# A minibinder against a YbaB/EbfC family protein

The target, a YbaB/EbfC family nucleoid-associated protein from Streptosporangiaceae: MGSEVRVHGQQFDPADISDQRIDELTRQGERVLAWLETAQPDLDQIVGAGEAAQGQVKATADVNGRVLGIGYGPRVTRMGSRELSEETLSAVRAACADAQRQTHELMRAAMPDFDPVEASEQFERLLANWT

The starting minibinder, of 78 residues: SSEVEKYEMKLKKIVEESKDKEEFVERILDFIDELPDFSSGGVKEKLKIFVRELAKAPWPLLIEVAAAILLGFLSLLR

Structure prediction before any mutation:
């Protein structure tokens, strides 16, 4: 069964396999850069939104993780300062995560063969195994 | 294998410690220089060009994509 590629050069040595993987990684990088050249206006328009404290704390952030706004509902005056600080940070983190989610959706639409969430999950698994 | 793990740990530290794009890019470029040569010539120079150009990406995406690509290249050193 010639289920492997039947091209005459199918006898790969380790250097040939490494060269193929290098070429694949290089092309992946080139696709990302090509996408970035045209994506800046769309990325600049993304606003992530986050909430905490049952909607009494709201935040917005851009794709770089800059906080664009924080809003408080009327019931925040019922919170102690420590709780309010914790909920504000939670809302901000949620806003940043939402901006990143929108970034991934934009990238996935433009590059269906590249999945930044899968790549990030692989990296996070590596980090989680380090103590 | 323990050599690759050393590089992976160093990459992890750069990701965890860098406070902005400029610091991240500078440290990643130095990290690339420390890597051994790959079987194909010019790989480290291409990686450095890639990282500099990727710096136009939003900060979290820069980290994710750079780390993913670099881990792919580190796997070739095993």
């Amino acid at each position: 069964m010639g289920s492997e590629v039947r091209v005459h050069g199918q006898q790969f040595d380790p250097a040939d396999i490494s060269d193929q993987r290098i070429d694949e990684l290089t092309r992946q990088g080139e696709r990302v850069l090509a996408w970035l050249e045209t994506a800046q206006p769309d990325l600049d328009q993304i606003v992530g939104a986050g909430e905490a404290a049952q909607g009494q704390v709201k935040a917005t952030a851009d794709v770089n993780g800059r906080v664009l706004g924080i809003g408080y509902g009327p019931r925040v005056t019922r919170m102690g300062s420590r709780e309010l600080s914790e909920e504000t940070l939670s809302a901000v983190r949620a806003a940043c995560a939402d901006a990143q989610r929108q970034t991934h959706e934009l990238m996935r639409a433009a590059m269906p063969d590249f999945d930044p969430v899968e790549a990030s999950e692989q990296f996070e698994r590596l980090l989680a195994n380090w103590t | 294998s323990s050599e690759v793990e050393k590089y992976e740990m160093k990459l992890k530290k750069i990701v965890e410690e860098s406070k902005d794009k400029e610091e991240f890019v500078e440290r990643i470029l130095d990290f690339i220089d420390e890597l051994p040569d790959f079987s194909s010539g010019g790989v480290k120079e291409k990686l450095k060009i890639f990282v500099r150009e990727l710096a136009k990406a939003p900060w979290p995406l820069l980290i994710e994509v750079a780390a993913a690509i670099l881990l792919g290249f580190l796997s070739l050193l095993r």

The site is mostly helical. Binder helix 1 lies against target F123, L127 and W130, and helix 3 follows the target helix bearing I22, G29 and L33. The loop before helix 3 meets target D19. Binder helix 4 spans the site, from target R21 and L25 to the polar pair Q100 and H104.

All structures and effects on binding described here come from computation rather than measurement. Each design is made from the incumbent, the best design so far, and compared with it.

## 1. V43I + F50V + E64N

When introduced into this binder, V43I + F50V + E64N is predicted to impair binding severely. In the incumbent, V43 and F50 of helix 3 cover target I22, G29 and L33, while E64 of helix 4 hydrogen-bonds to target Q100 and H104. The variant cannot be placed reliably on the target, so lost coverage and shortened reach are only possible explanations.

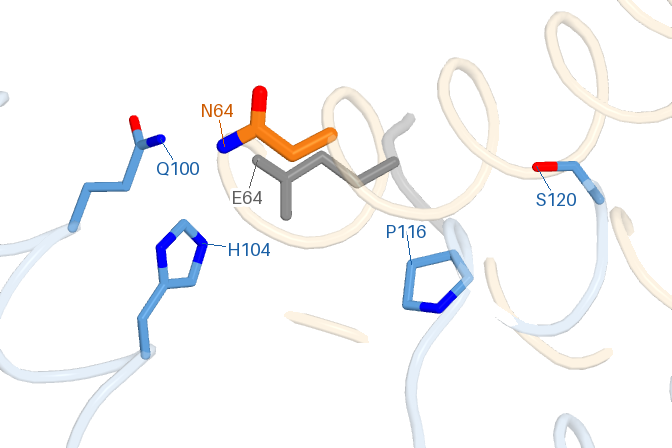
E64N near target Q100 and H104, with the old side chain gray, the new one orange and target residues blue. The close-ups each come from a single predicted structure, whose polar contacts are dashed; the text counts only contacts that most of the models share.

## 2. K12L + K21N + A67I

What K12L + K21N + A67I does to predicted binding is weaken it. In helix 1, leucine 12 keeps target L127 and adds F123, but gives up the lysine's packing and backbone hydrogen bond with target W130. Binder I67 meets target F123 as alanine did, and binder position 21 is peripheral. Losing the hold on W130 may outweigh the added hydrophobic surface.

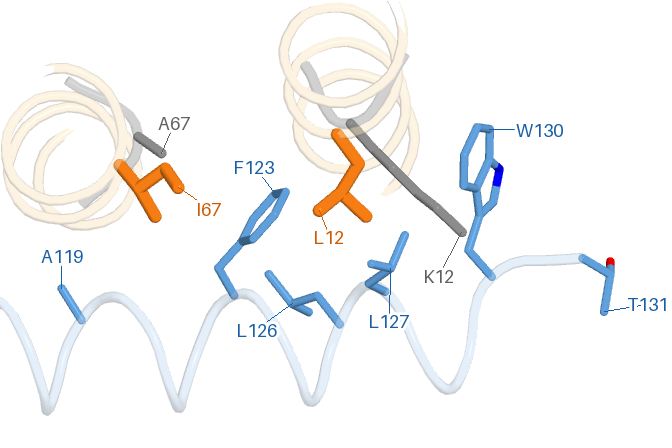
K12L and A67I beside target F123, L127 and W130.

## 3. L11Y + K12Y + F73V

For the L11Y + K12Y + F73V variant, the computed affinity declines sharply. Neither tyrosine maintains the contacts that binder L11 and K12 made with target F123, L127 and W130. In helix 4, valine 73 only grazes target L25, where phenylalanine covered both I22 and L25. Separate hydrophobic patches suffer together, and their shares of the loss are unknown.

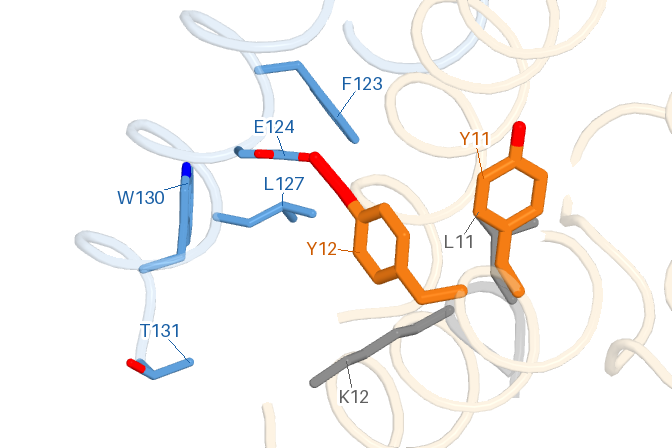
L11Y and K12Y with target F123, L127 and W130.

## 4. E8S + F73L + L76Y

There is reason to expect that E8S + F73L + L76Y makes binding much weaker. In the incumbent, E8 rests on target L126 and W130, while F73 and L76 together cover target R21, I22 and L25. Reshaping these side chains may spoil the fit, but the variant yields no dependable bound structure to confirm it.

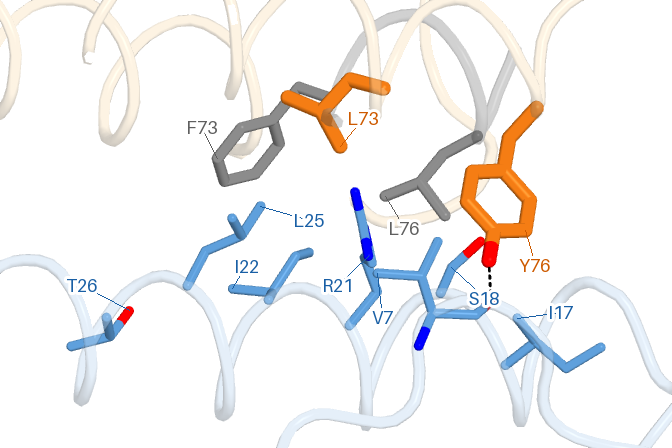
F73L and L76Y near target R21, I22 and L25.

## 5. G41E + W59F + E64Y

Introducing G41E + W59F + E64Y has little effect on predicted binding, and the incumbent stays. Binder E41 makes no lasting contact, and F59 lacks the former backbone hydrogen bond to target N64. Tyrosine 64 trades the glutamate's hydrogen bonds for packing against target H104, M107, F114, F123 and L127. The binder shifts and helix 1 loses contacts, which the new aromatic packing perhaps offsets.

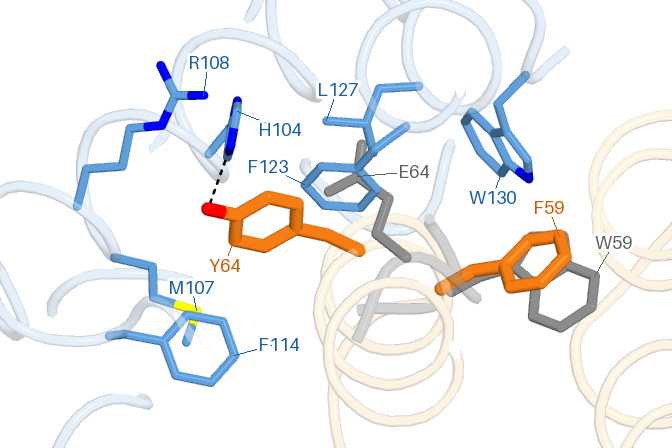
E64Y and W59F among target H104, M107, F114, F123 and W130.

## 6. S40N + W59Y + G72Y

The modelled effect of S40N + W59Y + G72Y is to weaken binding. Binder loop positions 39 and 40 both lose their hydrogen bonds to target D19, and position 59 loses its backbone bond to target N64. Tyrosine 72 in helix 4 reaches target L25 better than glycine did, apparently without repaying those losses.

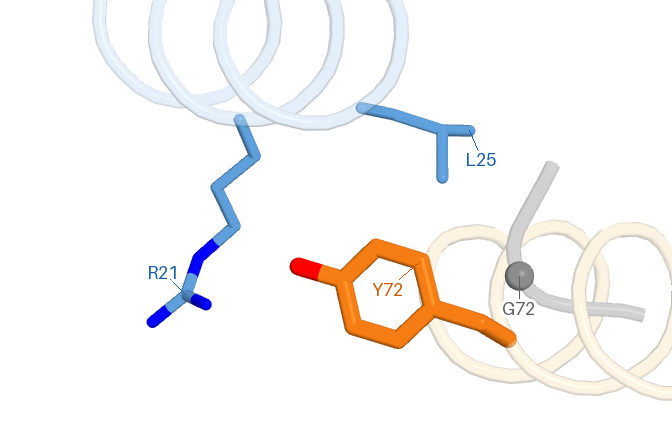
G72Y beside target R21 and L25.

## 7. S40K + W59F + G72D

For the S40K + W59F + G72D variant, the predicted affinity improves. Where serine hydrogen-bonded to target D19, lysine 40 lies along target D19 and I22 and forms a salt bridge with D23. Its long aliphatic stem and positive tip seem suited to a hydrophobic spot flanked by acids. Binder F59 retains the backbone bond to target N64, and binder D72 settles against target L25, so the credit cannot be divided. All three replacements pass into the new incumbent.

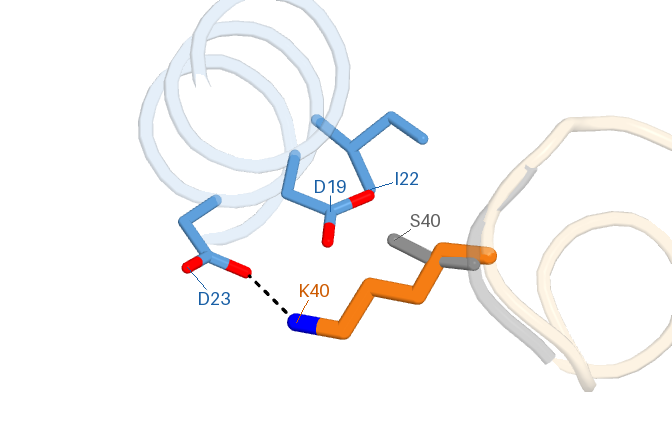
S40K with target D19, I22 and D23.

## 8. F50L + E64S + L76Q

F50L + E64S + L76Q can be expected to make binding far weaker. Each new side chain does only part of its predecessor's work. Leucine 50 keeps target G29 but loses L33, serine 64 bonds to target Q100 but not H104, and glutamine 76 keeps target R21 but loses I22. Thinner contact across the site is a plausible cause.

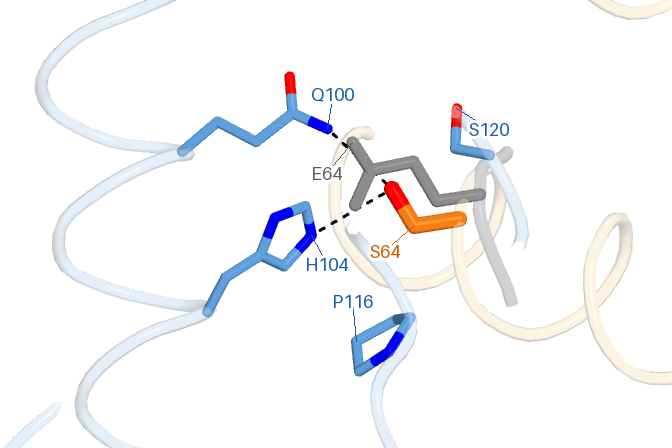
E64S near target Q100, H104 and S120.

## 9. F50W + P60V + V65I

When introduced into the incumbent, F50W + P60V + V65I impairs computed binding. Tryptophan 50 extends its reach to target T26 and E30. In helix 4, position 60 moves from target N64 to Q100, and position 65 from target F114 to V32 and M107. Meanwhile, binder K56 and E64 lose hydrogen bonds to target Q40 and Q100, respectively, suggesting that the added bulk disturbs the neighboring fit.

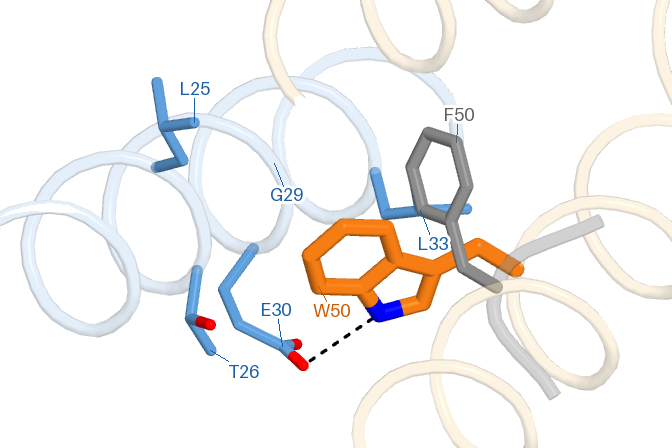
F50W against target T26, G29, E30 and L33.

## 10. K40R + E53D + L54F

What K40R + E53D + L54F does to predicted binding is leave it roughly as is. Arginine 40 reproduces the lysine's packing and its salt bridge with target D23. In helix 3, aspartate 53 still touches target L33, while phenylalanine 54 adds target V32 and L36. Losses elsewhere, including binder K12's contact with target W130, may cancel that gain. The incumbent is retained.

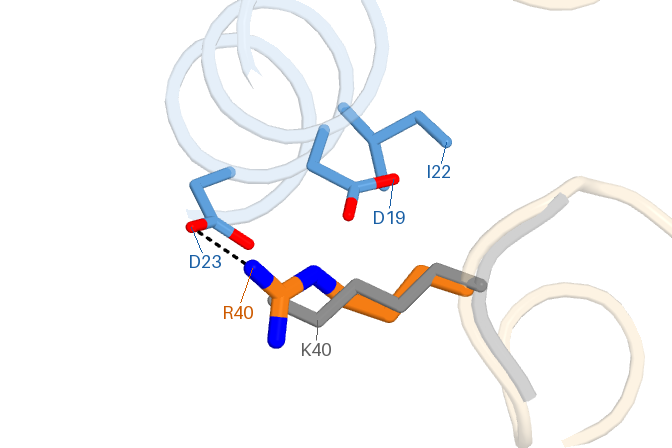
K40R alongside target D19, I22 and D23.

## 11. L54M + I63Q + I69H

For the L54M + I63Q + I69H variant, the modelled affinity improves. Methionine 54 preserves the leucine's contact with target L33. In helix 4, where the isoleucines had little or no contact, glutamine 63 now rests on target F123 and histidine 69 on target L25. Helix 1 also gains: binder E5 meets target W130, and binder K12 bonds to the backbone of target L127.

These gains appear to outweigh lost hydrogen bonds to target Q40 and N64, though no single replacement can claim the result. This design becomes the incumbent.

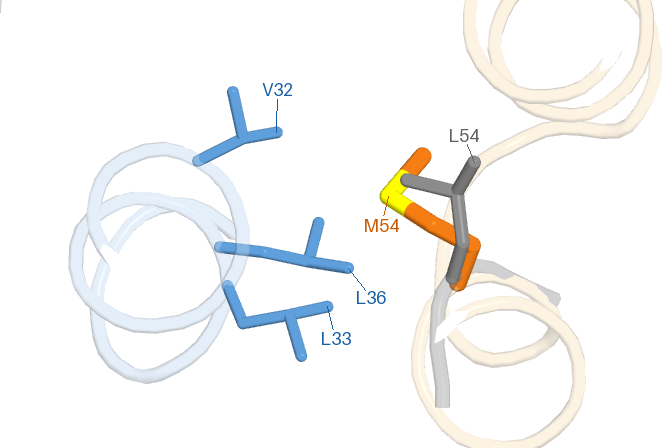
L54M beside target V32, L33 and L36.

## 12. E64D + V65A + L71P

There is reason to expect that E64D + V65A + L71P makes binding much weaker. None of the new helix 4 residues keeps a stable contact. Aspartate, a methylene shorter than glutamate, loses the hydrogen bonds to target Q100, H104 and S120, while alanine replaces an already marginal valine. Proline gives up target Q122 and L126 and, lacking an amide hydrogen, probably distorts the helix.

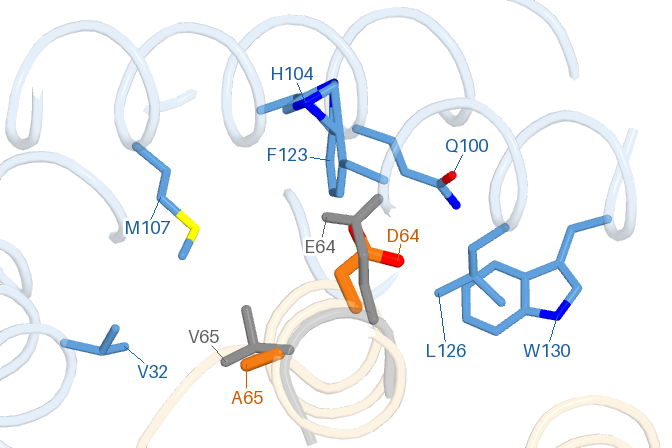
E64D and V65A with target V32, Q100, H104 and M107.

## 13. M9I + E64Y + A68K

Placed in this binder, M9I + E64Y + A68K is predicted to impair binding greatly. Position 9 still touches target W130, but tyrosine 64 loses the glutamate's hydrogen bonds and meets only target S120, without the broad packing seen in design 5. Lysine 68 exchanges target Q122 for F114, and its bulk may hinder the adjustment that tyrosine needs.

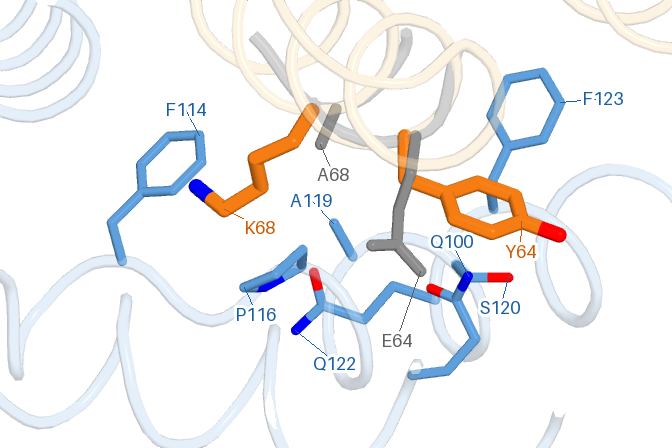
E64Y and A68K near target F114, A119 and S120.

## 14. K40S + L61S + H69L

What K40S + L61S + H69L does to computed binding is weaken it drastically. No trustworthy complex emerges, so only the old contacts offer clues. The design removes the lysine paired with target D23, the histidine on target L25, and the leucine lodged against target W35, T103 and M107. A small polar serine at binder position 61 would probably serve that largely nonpolar patch poorly.

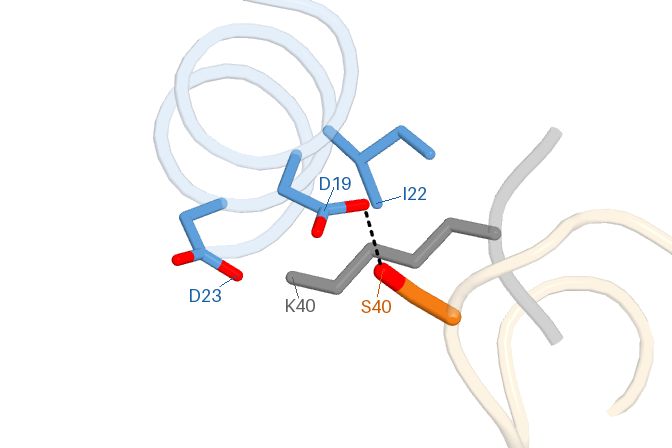
K40S near target D19, I22 and D23.

## 15. S39I + F50N + L76D

For the S39I + F50N + L76D variant, the predicted affinity falls steeply. Isoleucine 39 loses the serine's hydrogen bond to target D19, and the binder shifts. Asparagine 50 bonds to the target backbone at L25 and G29 but leaves L33, while aspartate 76 pairs with target R21 but leaves I22. Polar groups must shed water to form such bonds, which may make them poor substitutes for hydrophobic packing here.

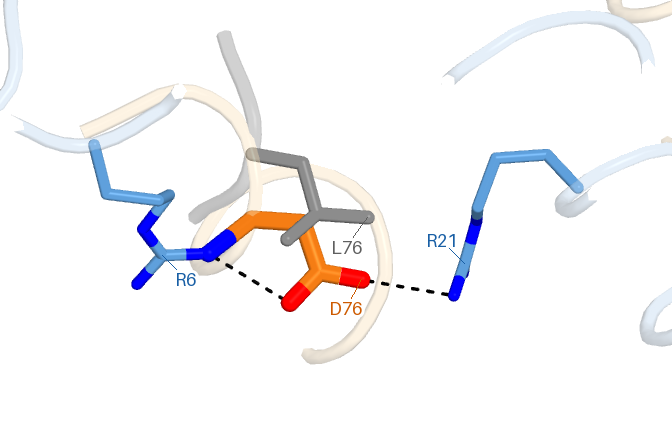
L76D with target R6 and R21, the old binder superimposed on the new pose.

## 16. K40L + F50L + A68N

K40L + F50L + A68N is expected to make binding neither appreciably stronger nor weaker, so the incumbent stands. Leucine 40 lies on target D19 and I22 without the salt bridge, hinting that the lysine's stem supplies part of its value. Leucine 50 retains target L33, unlike in design 8. Asparagine 68 adds hydrogen bonds to the target backbone at A119 and F123, possibly compensating for losses such as binder E64's bond to target S120.

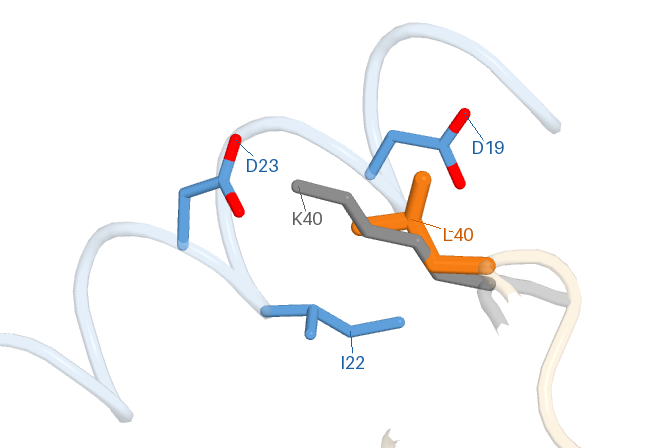
K40L beside target D19, I22 and D23.

## 17. K12F + Q63F + H69W

When introduced into the incumbent, K12F + Q63F + H69W severely impairs modelled binding. Phenylalanine 12 adds packing against target F123 and W130, but cannot donate the lysine's hydrogen bonds to the target backbone at L127 and N129. Position 63 loses its hold on target F123, whereas tryptophan 69 keeps target L25 and adds G29. The new aromatic contacts seem insufficient to replace those surrendered.

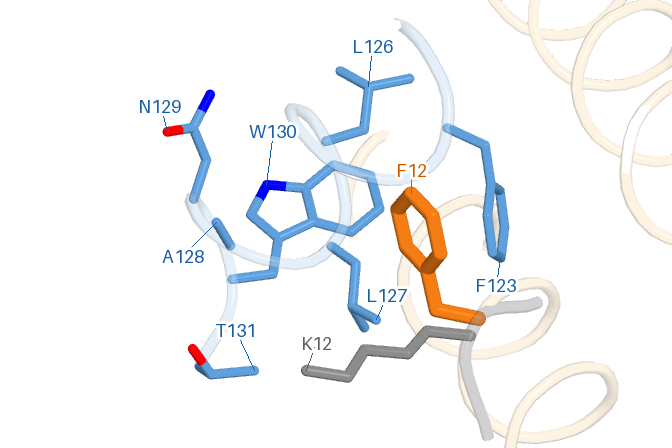
K12F among target F123, L127, N129 and W130.

## 18. K12H + H69F + L76E

What K12H + H69F + L76E does to predicted binding is weaken it. Histidine 12 touches target L127 but lacks the lysine's bonds to the backbone, and phenylalanine 69 leaves target L25 for Q28, G29, V32 and F114. Glutamate 76 preserves packing on target R21 and I22 while adding a salt bridge to R21, so the other replacements are the likelier causes.

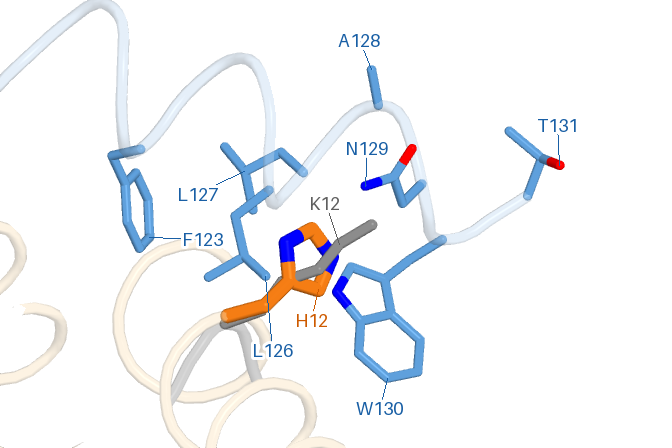
K12H near target L126, L127 and N129.

## The resulting binder and what the target favors

Design 11 is the best overall. It carries S40K + L54M + W59F + I63Q + I69H + G72D and is predicted to bind far better than the start, with a confidently modelled interface.

Its sequence: SSEVEKYEMKLKKIVEESKDKEEFVERILDFIDELPDFSKGGVKEKLKIFVREMAKAPFPLLQEVAAAHLLDFLSLLR

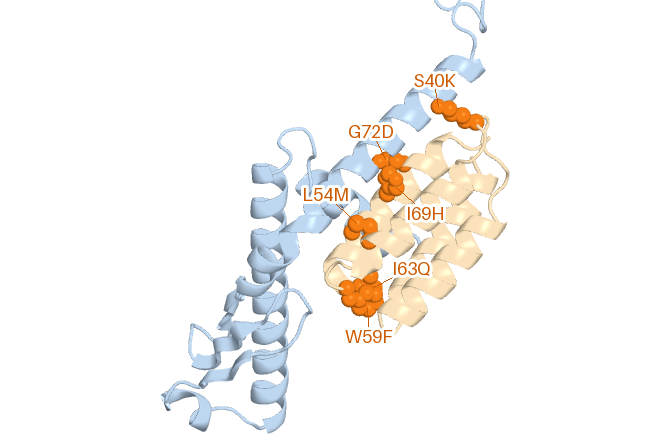
The final complex, with the target pale blue, the binder pale orange and side chains that differ from the start as orange spheres.

Because the replacements come in groups, preferences at single positions remain inferences. The predictions favor a hydrophobic foundation: binder F50 over target G29 and L33, binder L61 against target W35 and M107, and binder F73 and L76 around target I22. Leucine can serve at position 50 in one setting, but designs with valine, asparagine or tryptophan there lose ground.

Around this foundation, they favor long side chains that combine packing with polar bonds. Binder K12 reaches the target backbone near L127, and every design replacing it fares worse. Binder E64 engages target Q100, H104 and S120, with tyrosine breaking even only in a shifted arrangement. Binder position 40 suits lysine or arginine lying across target I22 toward D23, although leucine is tolerated. Binder Q63 on target F123 and binder H69 and D72 on target L25 accompany the predicted gains.

The predictions argue against shortening binder residues 61, 64 or 73, putting proline in the middle of helix 4, and placing large hydrophobic rings at 12 or 69. They favor new contacts that leave the hydrophobic foundation and the hydrogen bonds of binder K12 and E64 in place.